# Designing a nanobody against a VapC family toxin

The target was a VapC family toxin of a type II toxin-antitoxin system from Actinomycetota.

Target sequence: MSLLLDTATLIWATADPSRLSPAAAAALDGADDLFVSAASAWEVATKHRLGRLPTVGRLIERWDTELERFDLGQLDIAHRHTIRAGAIDVPHHDPFDRIIAAQAEIEDMTLVANDRAFDLFPVRRLW

Starting nanobody, numbered sequentially along the chain: EVQLVESGGGLVQAGGSLRLFCAASGFTFDDVLSAWLRQAPGKRREWVALIWSDGSTYYADSVKDRFTISRDNAKNTVSLQMNSLKPEDTAIYFCARRFAGTPLLWGQGTQVTVSS

The predicted pose of the binder on its target:
């Protein structure tokens, strides 16, 4: 099973795993492949610059090393992902979430996310 | 094959109430999300009310405290109670439902007209 983490799950898995649900924690332990989107890198860097994520400095500075340490694969954003993210007709406008949902759909991954807004998208959500 | 049919629309005076129903035919247990949307003439379709399988709800600000979405799993129906109706609530109302692993399914819509 291939899993894609949303940004909040990435932050919690790397910095505060007590925030993960029991099901999310078990899935992260048992999955064959775990992925993080380049959209999450963009979101984390953006929100940190704006003063909204004060504890992610190490993650940003050491992105490759930190993802490797947690056995997280990096998922690049392709044109097909961004086109789909722009086209999905749902009332959720966060561009980071829309790209992540489109990638989960196109790459046939289960999305690990607490945010129920992802249920609006054609993806399976695990929490 | 699952089909969605809306009913309960009609003409009502401002301040009045209507209850919309969305029936699903065909057999399915794996509901994830049910929703009501609306489209007024010349406007984009907007999400009005959502209900997840665990009973959690979301309402657009324009209808909050006036509209109530409900599910009846035994009858496989979703309803929208609309109170204190205003002329700006005039629209075609669509039921939408997501079952696990499927695209969002839509009904044909039902007209609600609120006169002043």
């Amino acid at each position: 099973m291939s899993l894609l983490l949303d940004t909040a799950t990435l932050i919690w898995a790397t910095a505060d795993p007590s925030r993960l649900s029991p099901a999310a924690a078990a899935a992260l332990d048992g999955a064959d492949d775990l992925f993080v989107s380049a959209a999450s890198a963009w979101e984390v860097a953006t929100k940190h610059r704006l003063g909204r994520l004060p504890t992610v400095g190490r993650l940003i500075e050491r992105w490759d090393t930190e993802l490797e340490r947690f056995d997280l694969g990096q998922l690049d954003i392709a044109h097909r992902h961004t086109i789909r993210a722009g086209a999905i007709d749902v009332p959720h406008h966060d561009p980071f979430d829309r790209i992540i949902a489109a990638q989960a759909e196109i790459e046939d991954m289960t999305l690990v996310a607490n945010d129920r807004a992802f249920d609006l998208f054609p993806v399976r959500r695990l929490w | 094959e699952v089909q969605l049919v809306e009913s309960g629309g009609g003409l009502v005076q401002a301040g009045g109430s209507l209850r919309l129903f969305c029936a699903a035919s065909g057999f399915t247990f794996d509901d994830v999300l049910s929703a009501w949307l609306r489209q007024a003439p010349g406007k984009r379709r907007e999400w009005v009310a959502l209900i997840w399988s665990d009973g959690s709800t979301y309402y657009a600000d324009s209808v909050k405290d006036r509209f109530t979405i409900s599910r009846d799993n035994a009858k496989n129906t979703v309803s929208l109670q609309m109170n204190s109706l205003k002329p700006e609530d005039t629209a075609i109302y669509f039921c939408a439902r997501r079952f696990a692993g499927t695209p969002l399914l839509w009904g044909q819509g039902t007209q609600v007209t609120v006169s002043s």

Every structure and binding effect described here was computed, and none was measured.

## The binder's CDR loops

Design 1 swapped V to R at position 32, in the binder's CDR1, and was predicted to impair binding. A small hydrophobic side chain became long and positively charged, but neither this design nor the starting one could be placed reliably on the target, so no contact explained the result. The starting nanobody remained the reference, the best design so far.

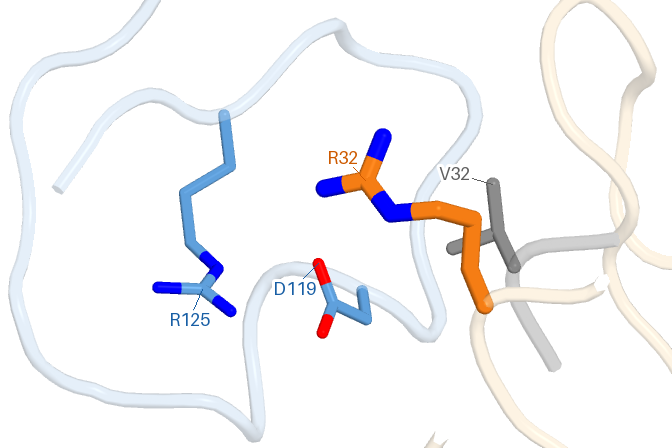
V to R at position 32 near target D119 and R125, with the old side chain gray, the new one orange and target residues blue. Dashes in these pictures mark polar contacts in a single prediction; the description keeps to bonds found in a majority of the models.

Design 2 combined L to V at position 33, in CDR1, with L to K at position 50, in CDR2. The calculation disfavored it. One swap shortened a hydrophobic side chain and the other introduced a charge. With the binding orientation still uncertain, neither could be singled out, and both were dropped.

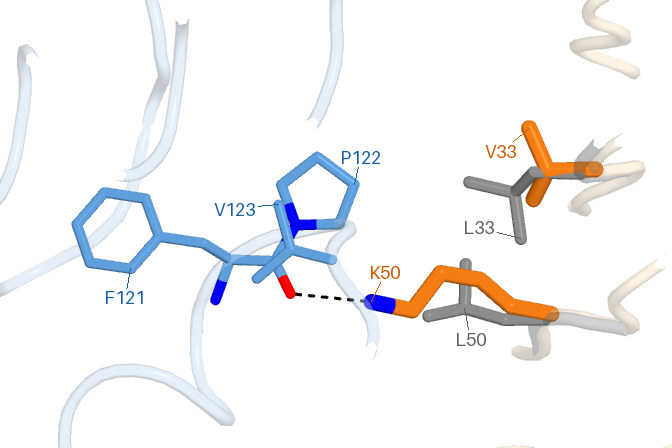
L to K at position 50 and L to V at position 33 with target F121, P122 and V123, the old binder overlaid on the new pose.

Design 3 swapped D to G at position 54, in CDR2, and R to F at position 98, in CDR3. It was less likely to bind, by the model. Both swaps removed a charge, but there was no dependable complex in which to trace their effects. The reference stood.

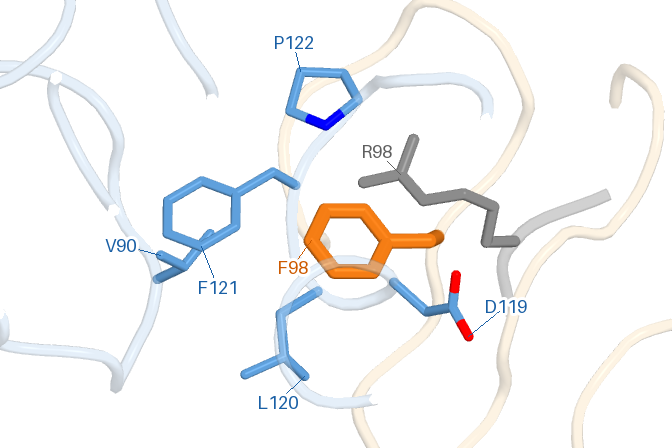
R to F at position 98 with target V90, D119, L120, F121 and P122.

Design 4 swapped L to R at position 33 and S to E at position 56, in CDR2, and was predicted to diminish binding. Adding opposite charges to these loops left the binder's placement unresolved, and the pair was discarded.

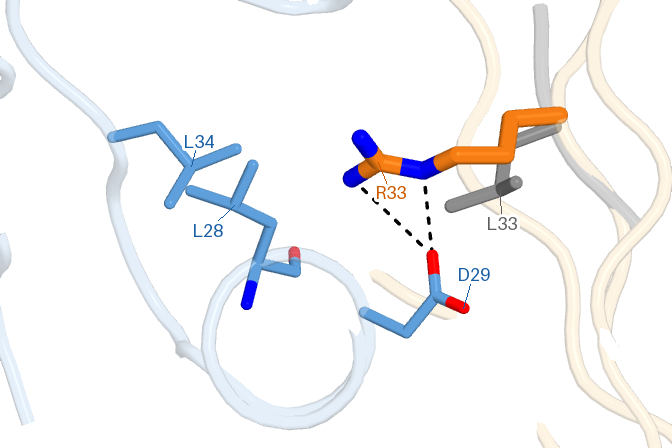
L to R at position 33 with target L28, D29 and L34, the old binder overlaid on the new pose.

Design 5 made two swaps in CDR3, R to K at position 98 and G to A at position 101. The modelled interface improved, and the binder now took up a defined position. K98 grazed target D119, L120 and F121, while A101 had no consistent partner. Lysine kept the positive charge near the acidic D119, and alanine may have stiffened the loop, but their contributions could not be separated. This design became the reference.

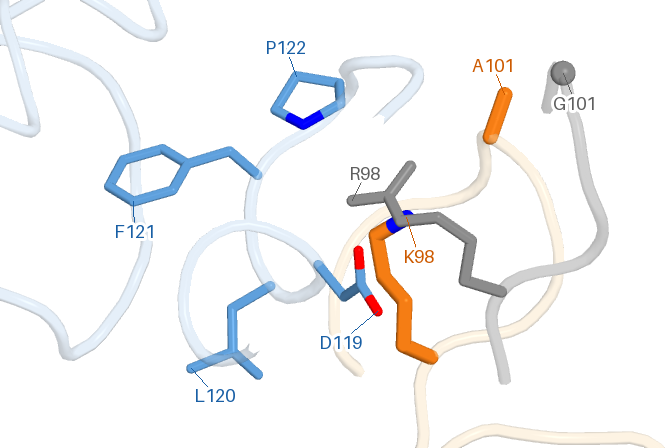
R to K at position 98 and G to A at position 101 with target D119, L120, F121 and P122.

## The target helix around R116 and L120

Design 6 swapped W to F at position 52 and Y to Q at position 58, both in CDR2, and was predicted to boost binding. W52 had rested against target R116 and D119 and hydrogen-bonded to D119. F52, which lacks the ring NH, kept only the packing on R116. Q58 retained the tyrosine's hydrogen bond to target D115, gave up its packing on A117 and added a hydrogen bond to the R116 backbone.

Nearby, binder L50 settled against A117, and binder D54 formed a salt bridge with R116. The smaller side chains may together have let CDR2 sit closer to the helix. Both were carried forward.

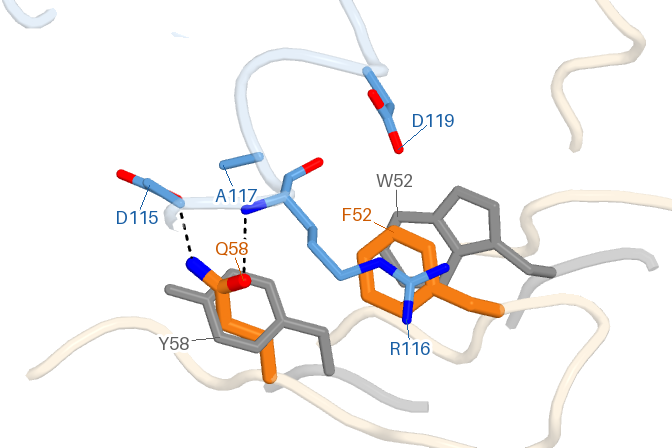
Y to Q at position 58 and W to F at position 52 with target D115, R116, A117 and D119.

Design 7 swapped L to Y at position 50 and F to L at position 52. The modelled interface deteriorated. Where L50 had lain against target A117 and L120, Y50 lay against P91 and L120. L52 kept the contact with R116 and added A117.

The whole binder also moved. Its framework residue W47 gained a hydrogen bond to the backbone of target D89 and packing on V90 and P91. In exchange, binder L37 left P91, and binder R44 and R45 left target H93. These traded contacts did not clearly explain the decline, and design 6 remained the reference.

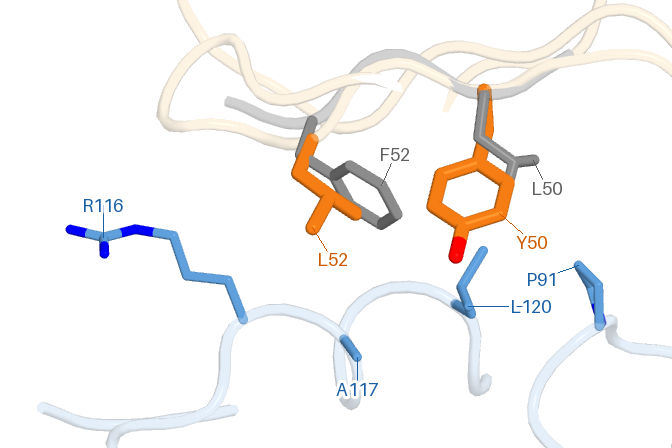
L to Y at position 50 and F to L at position 52 with target P91, R116, A117 and L120, the old binder overlaid on the new pose.

Design 8 swapped A to G at position 100, in CDR3, and was favored by the calculation. Neither residue touched the target consistently, so direct contacts offered no explanation. Glycine permits backbone angles that alanine resists and may have eased the loop's shape. This became the new reference.

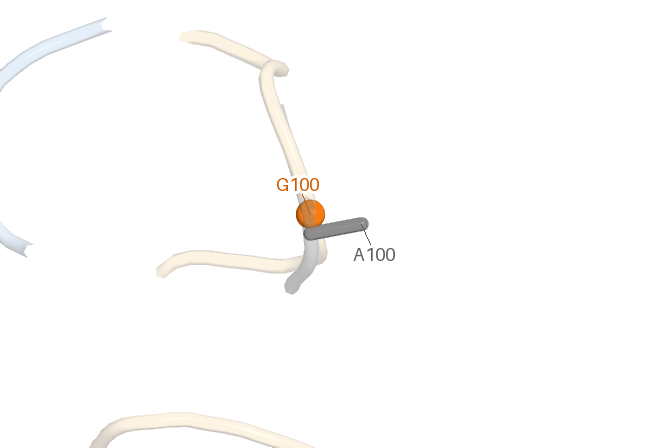
A to G at position 100, with no target residue close enough to be drawn.

Design 9 swapped L to I at position 50 and was predicted to impair binding severely. L50 had packed against target A117 and L120, whereas the I50 design had no reliable placement. Isoleucine is the same size as leucine but branches closer to the backbone, which suggested that shape mattered in these surroundings. The reference kept L50.

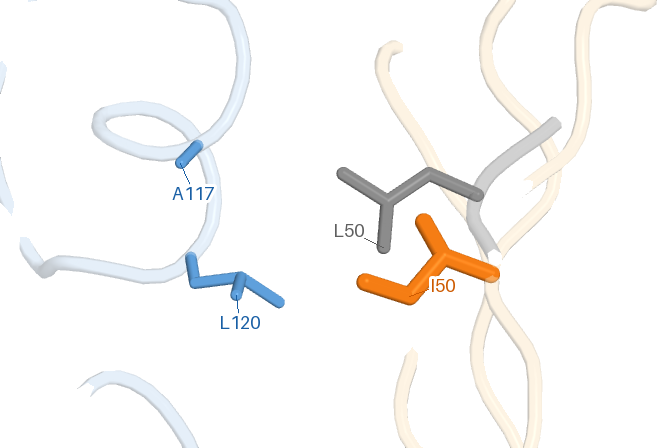
L to I at position 50 with target A117 and L120.

Design 10 paired L to Y at position 50 with L to I at position 104, in CDR3. It was far less likely to bind, by the model. In the reference, L50 covered target A117 and L120, and L104 covered P91 and L120. Reshaping both may have spoiled the hydrophobic fit around L120, although the new complex was too uncertain to show this. Neither swap was kept.

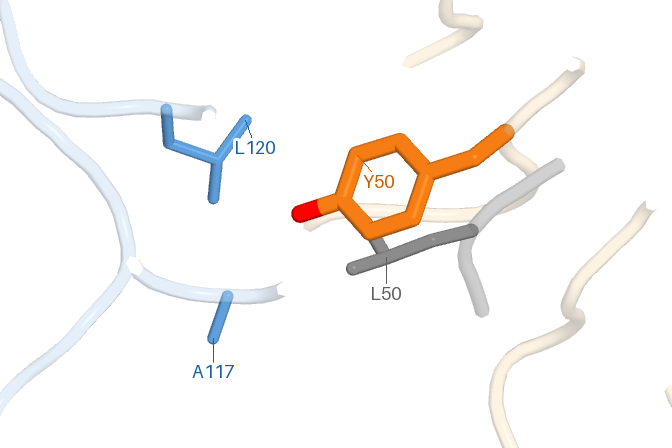
L to Y at position 50 with target A117 and L120.

Design 11 swapped L to F at both positions 33 and 50, and the calculation strongly disfavored it. L33 had leaned on target D119, and L50 on A117 and L120. With phenylalanine at both sites, the model found no convincing orientation. The rigid rings may have been too bulky against the helix, and the reference was unchanged.

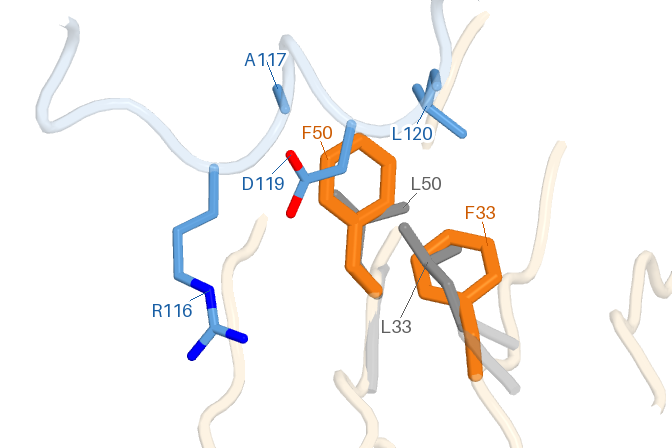
L to F at positions 50 and 33 with target R116, A117, D119 and L120, the variant overlaid on the earlier design's pose.

Design 12 swapped F to Y at position 52 and A to Y at position 101, and was predicted to diminish binding sharply. In the reference, F52 rested on target R116 and D119, while A101 just brushed P122. The variant had no well-defined placement. Either the added hydroxyl at 52 or the much larger side chain at 101 could have been responsible, and both were dropped.

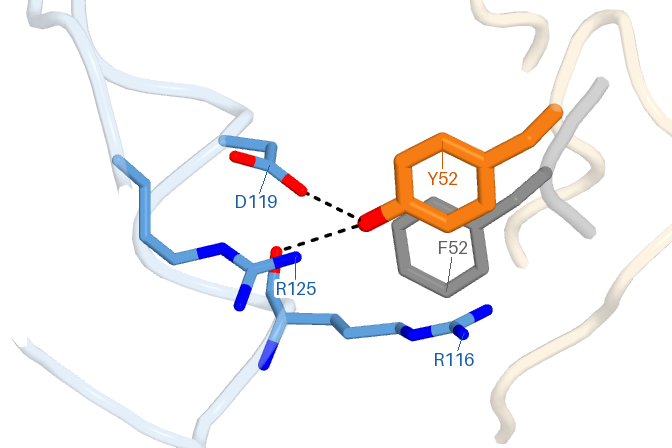
F to Y at position 52 with target R116, D119 and R125.

## The helix and its neighboring loops

Design 13 combined L to I at position 50 with K to R at position 98, and was predicted to improve binding. I50 kept the leucine's contact with target L120 but lost A117. K98 had packed on D119 and L120, whereas R98 hydrogen-bonded to the L120 backbone and lay against F121 and P122. Arginine's broad, flat tip is suited to both roles.

The binder shifted much as in design 7. W47 engaged the D89 backbone, V90 and P91, while L37 lost P91 and R44 and R45 lost H93. Only position 98 distinguished this design from design 9, so R98 evidently made I50 workable, perhaps by supporting the shifted orientation. The pair entered the reference.

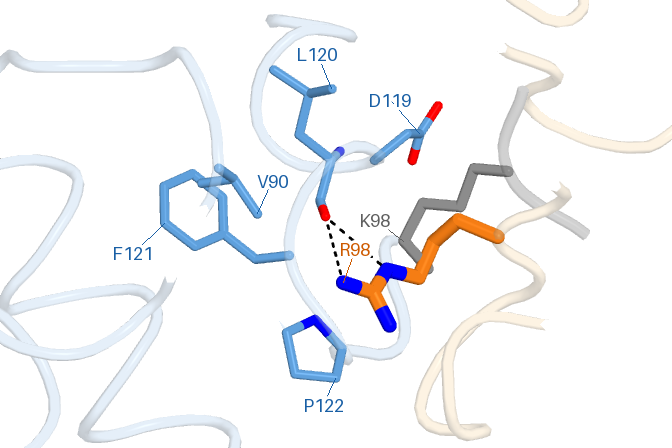
K to R at position 98 with target V90, D119, L120, F121 and P122.

Design 14 swapped F to Y at position 52 and R to K at position 98. The modelled interface deteriorated greatly. Y52 kept target R116, exchanged L120 for D119 and hydrogen-bonded to that aspartate. K98 gave up the arginine's contacts to pack on D119 and L120 and hydrogen-bond to the backbones of D119, F121 and V123.

The binder moved again. L37 regained P91, R44 regained H93, and R45 formed a salt bridge with D89, but L33 left L120 and W47 left D89 and V90. The new polar contacts apparently did not compensate. As in design 9, I50 fared poorly alongside K98, though Y52 may also have contributed. Design 13 remained the reference.

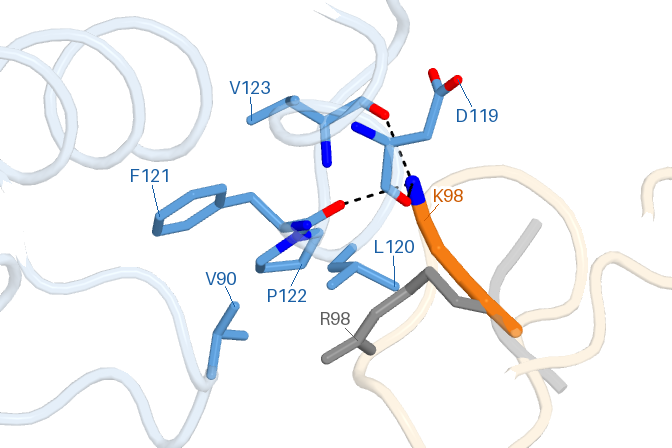
R to K at position 98 with target V90, D119, L120, F121, P122 and V123.

Design 15 swapped S to G at position 56 and T to L at position 57, in CDR2. It was more likely to bind, by the model. Neither old residue had a lasting target contact, and each new one touched target R116 only lightly, while binder S53 lost its hydrogen bond to R116. These contacts did not account for the gain, which may have come from a change in the loop's shape. Both swaps were carried forward.

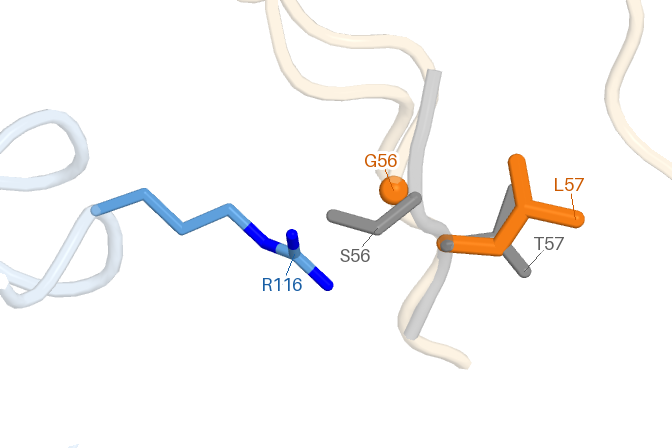
S to G at position 56 and T to L at position 57 with target R116.

Design 16 swapped I to Y at position 50 and was predicted to impair binding greatly. Y50 packed on target P91 and L120, just as I50 did in the reference, but the surroundings suffered. Binder L33 lost its packing on D119, Q58 its hydrogen bond to the P91 backbone, and G100 its backbone hydrogen bond with V123. The larger ring probably held the surfaces apart, and the swap was rejected.

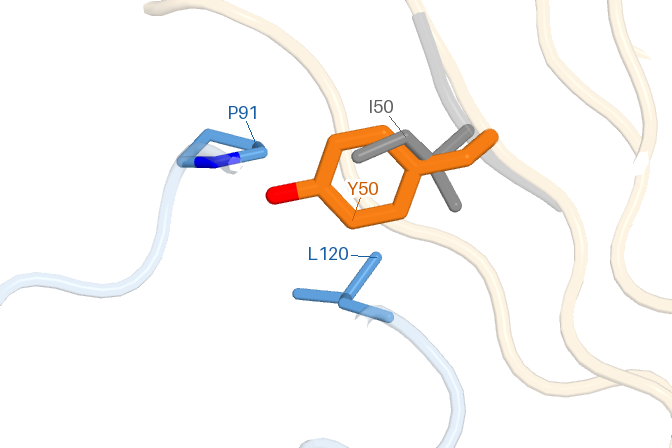
I to Y at position 50 with target P91 and L120.

## What the target wants from a binder

Design 15 was the best overall, with a confidently modelled interface and far better predicted binding than the start.

Final sequence: EVQLVESGGGLVQAGGSLRLFCAASGFTFDDVLSAWLRQAPGKRREWVAIIFSDGGLQYADSVKDRFTISRDNAKNTVSLQMNSLKPEDTAIYFCARRFGATPLLWGQGTQVTVSS

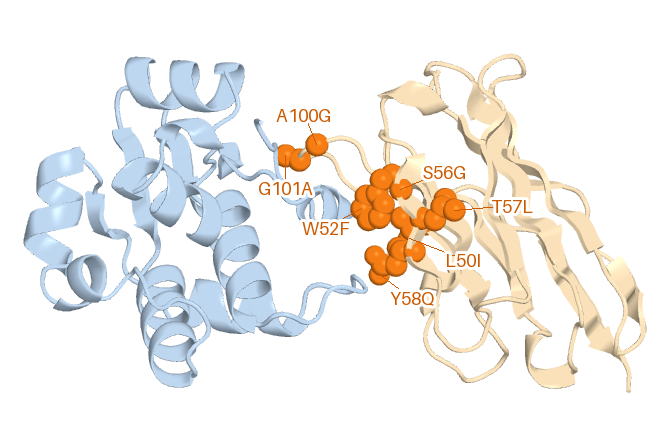
The whole final complex, with the target pale blue, the binder pale orange and side chains that differ from the start as orange spheres.

The predictions favored a hydrophobic cover over target L120, supplied by binder L33, I50 and F52. Position 50 needed an aliphatic side chain, with isoleucine favored only alongside R98. That arginine hydrogen-bonded to the L120 backbone and packed on F121 and P122.

Around this center, the favored design placed an aromatic F52 and an acidic D54 against target R116. Framework W47 covered V90 and P91 and bonded to the D89 backbone, while the polar Q58 reached the P91 backbone. Small CDR3 residues met V123, G100 through its backbone and A101 by packing. G56 and L57 were favored as a pair despite scant contact.

The calculations argued against aromatic residues at position 50 and against pairing I50 with K98. Designs with tyrosine at 52 or replacements for L33 were also disfavored, although those swaps were never tested alone. A side chain that kept its own contacts could still disrupt its neighbors, so the fit of the whole surface appeared to matter most.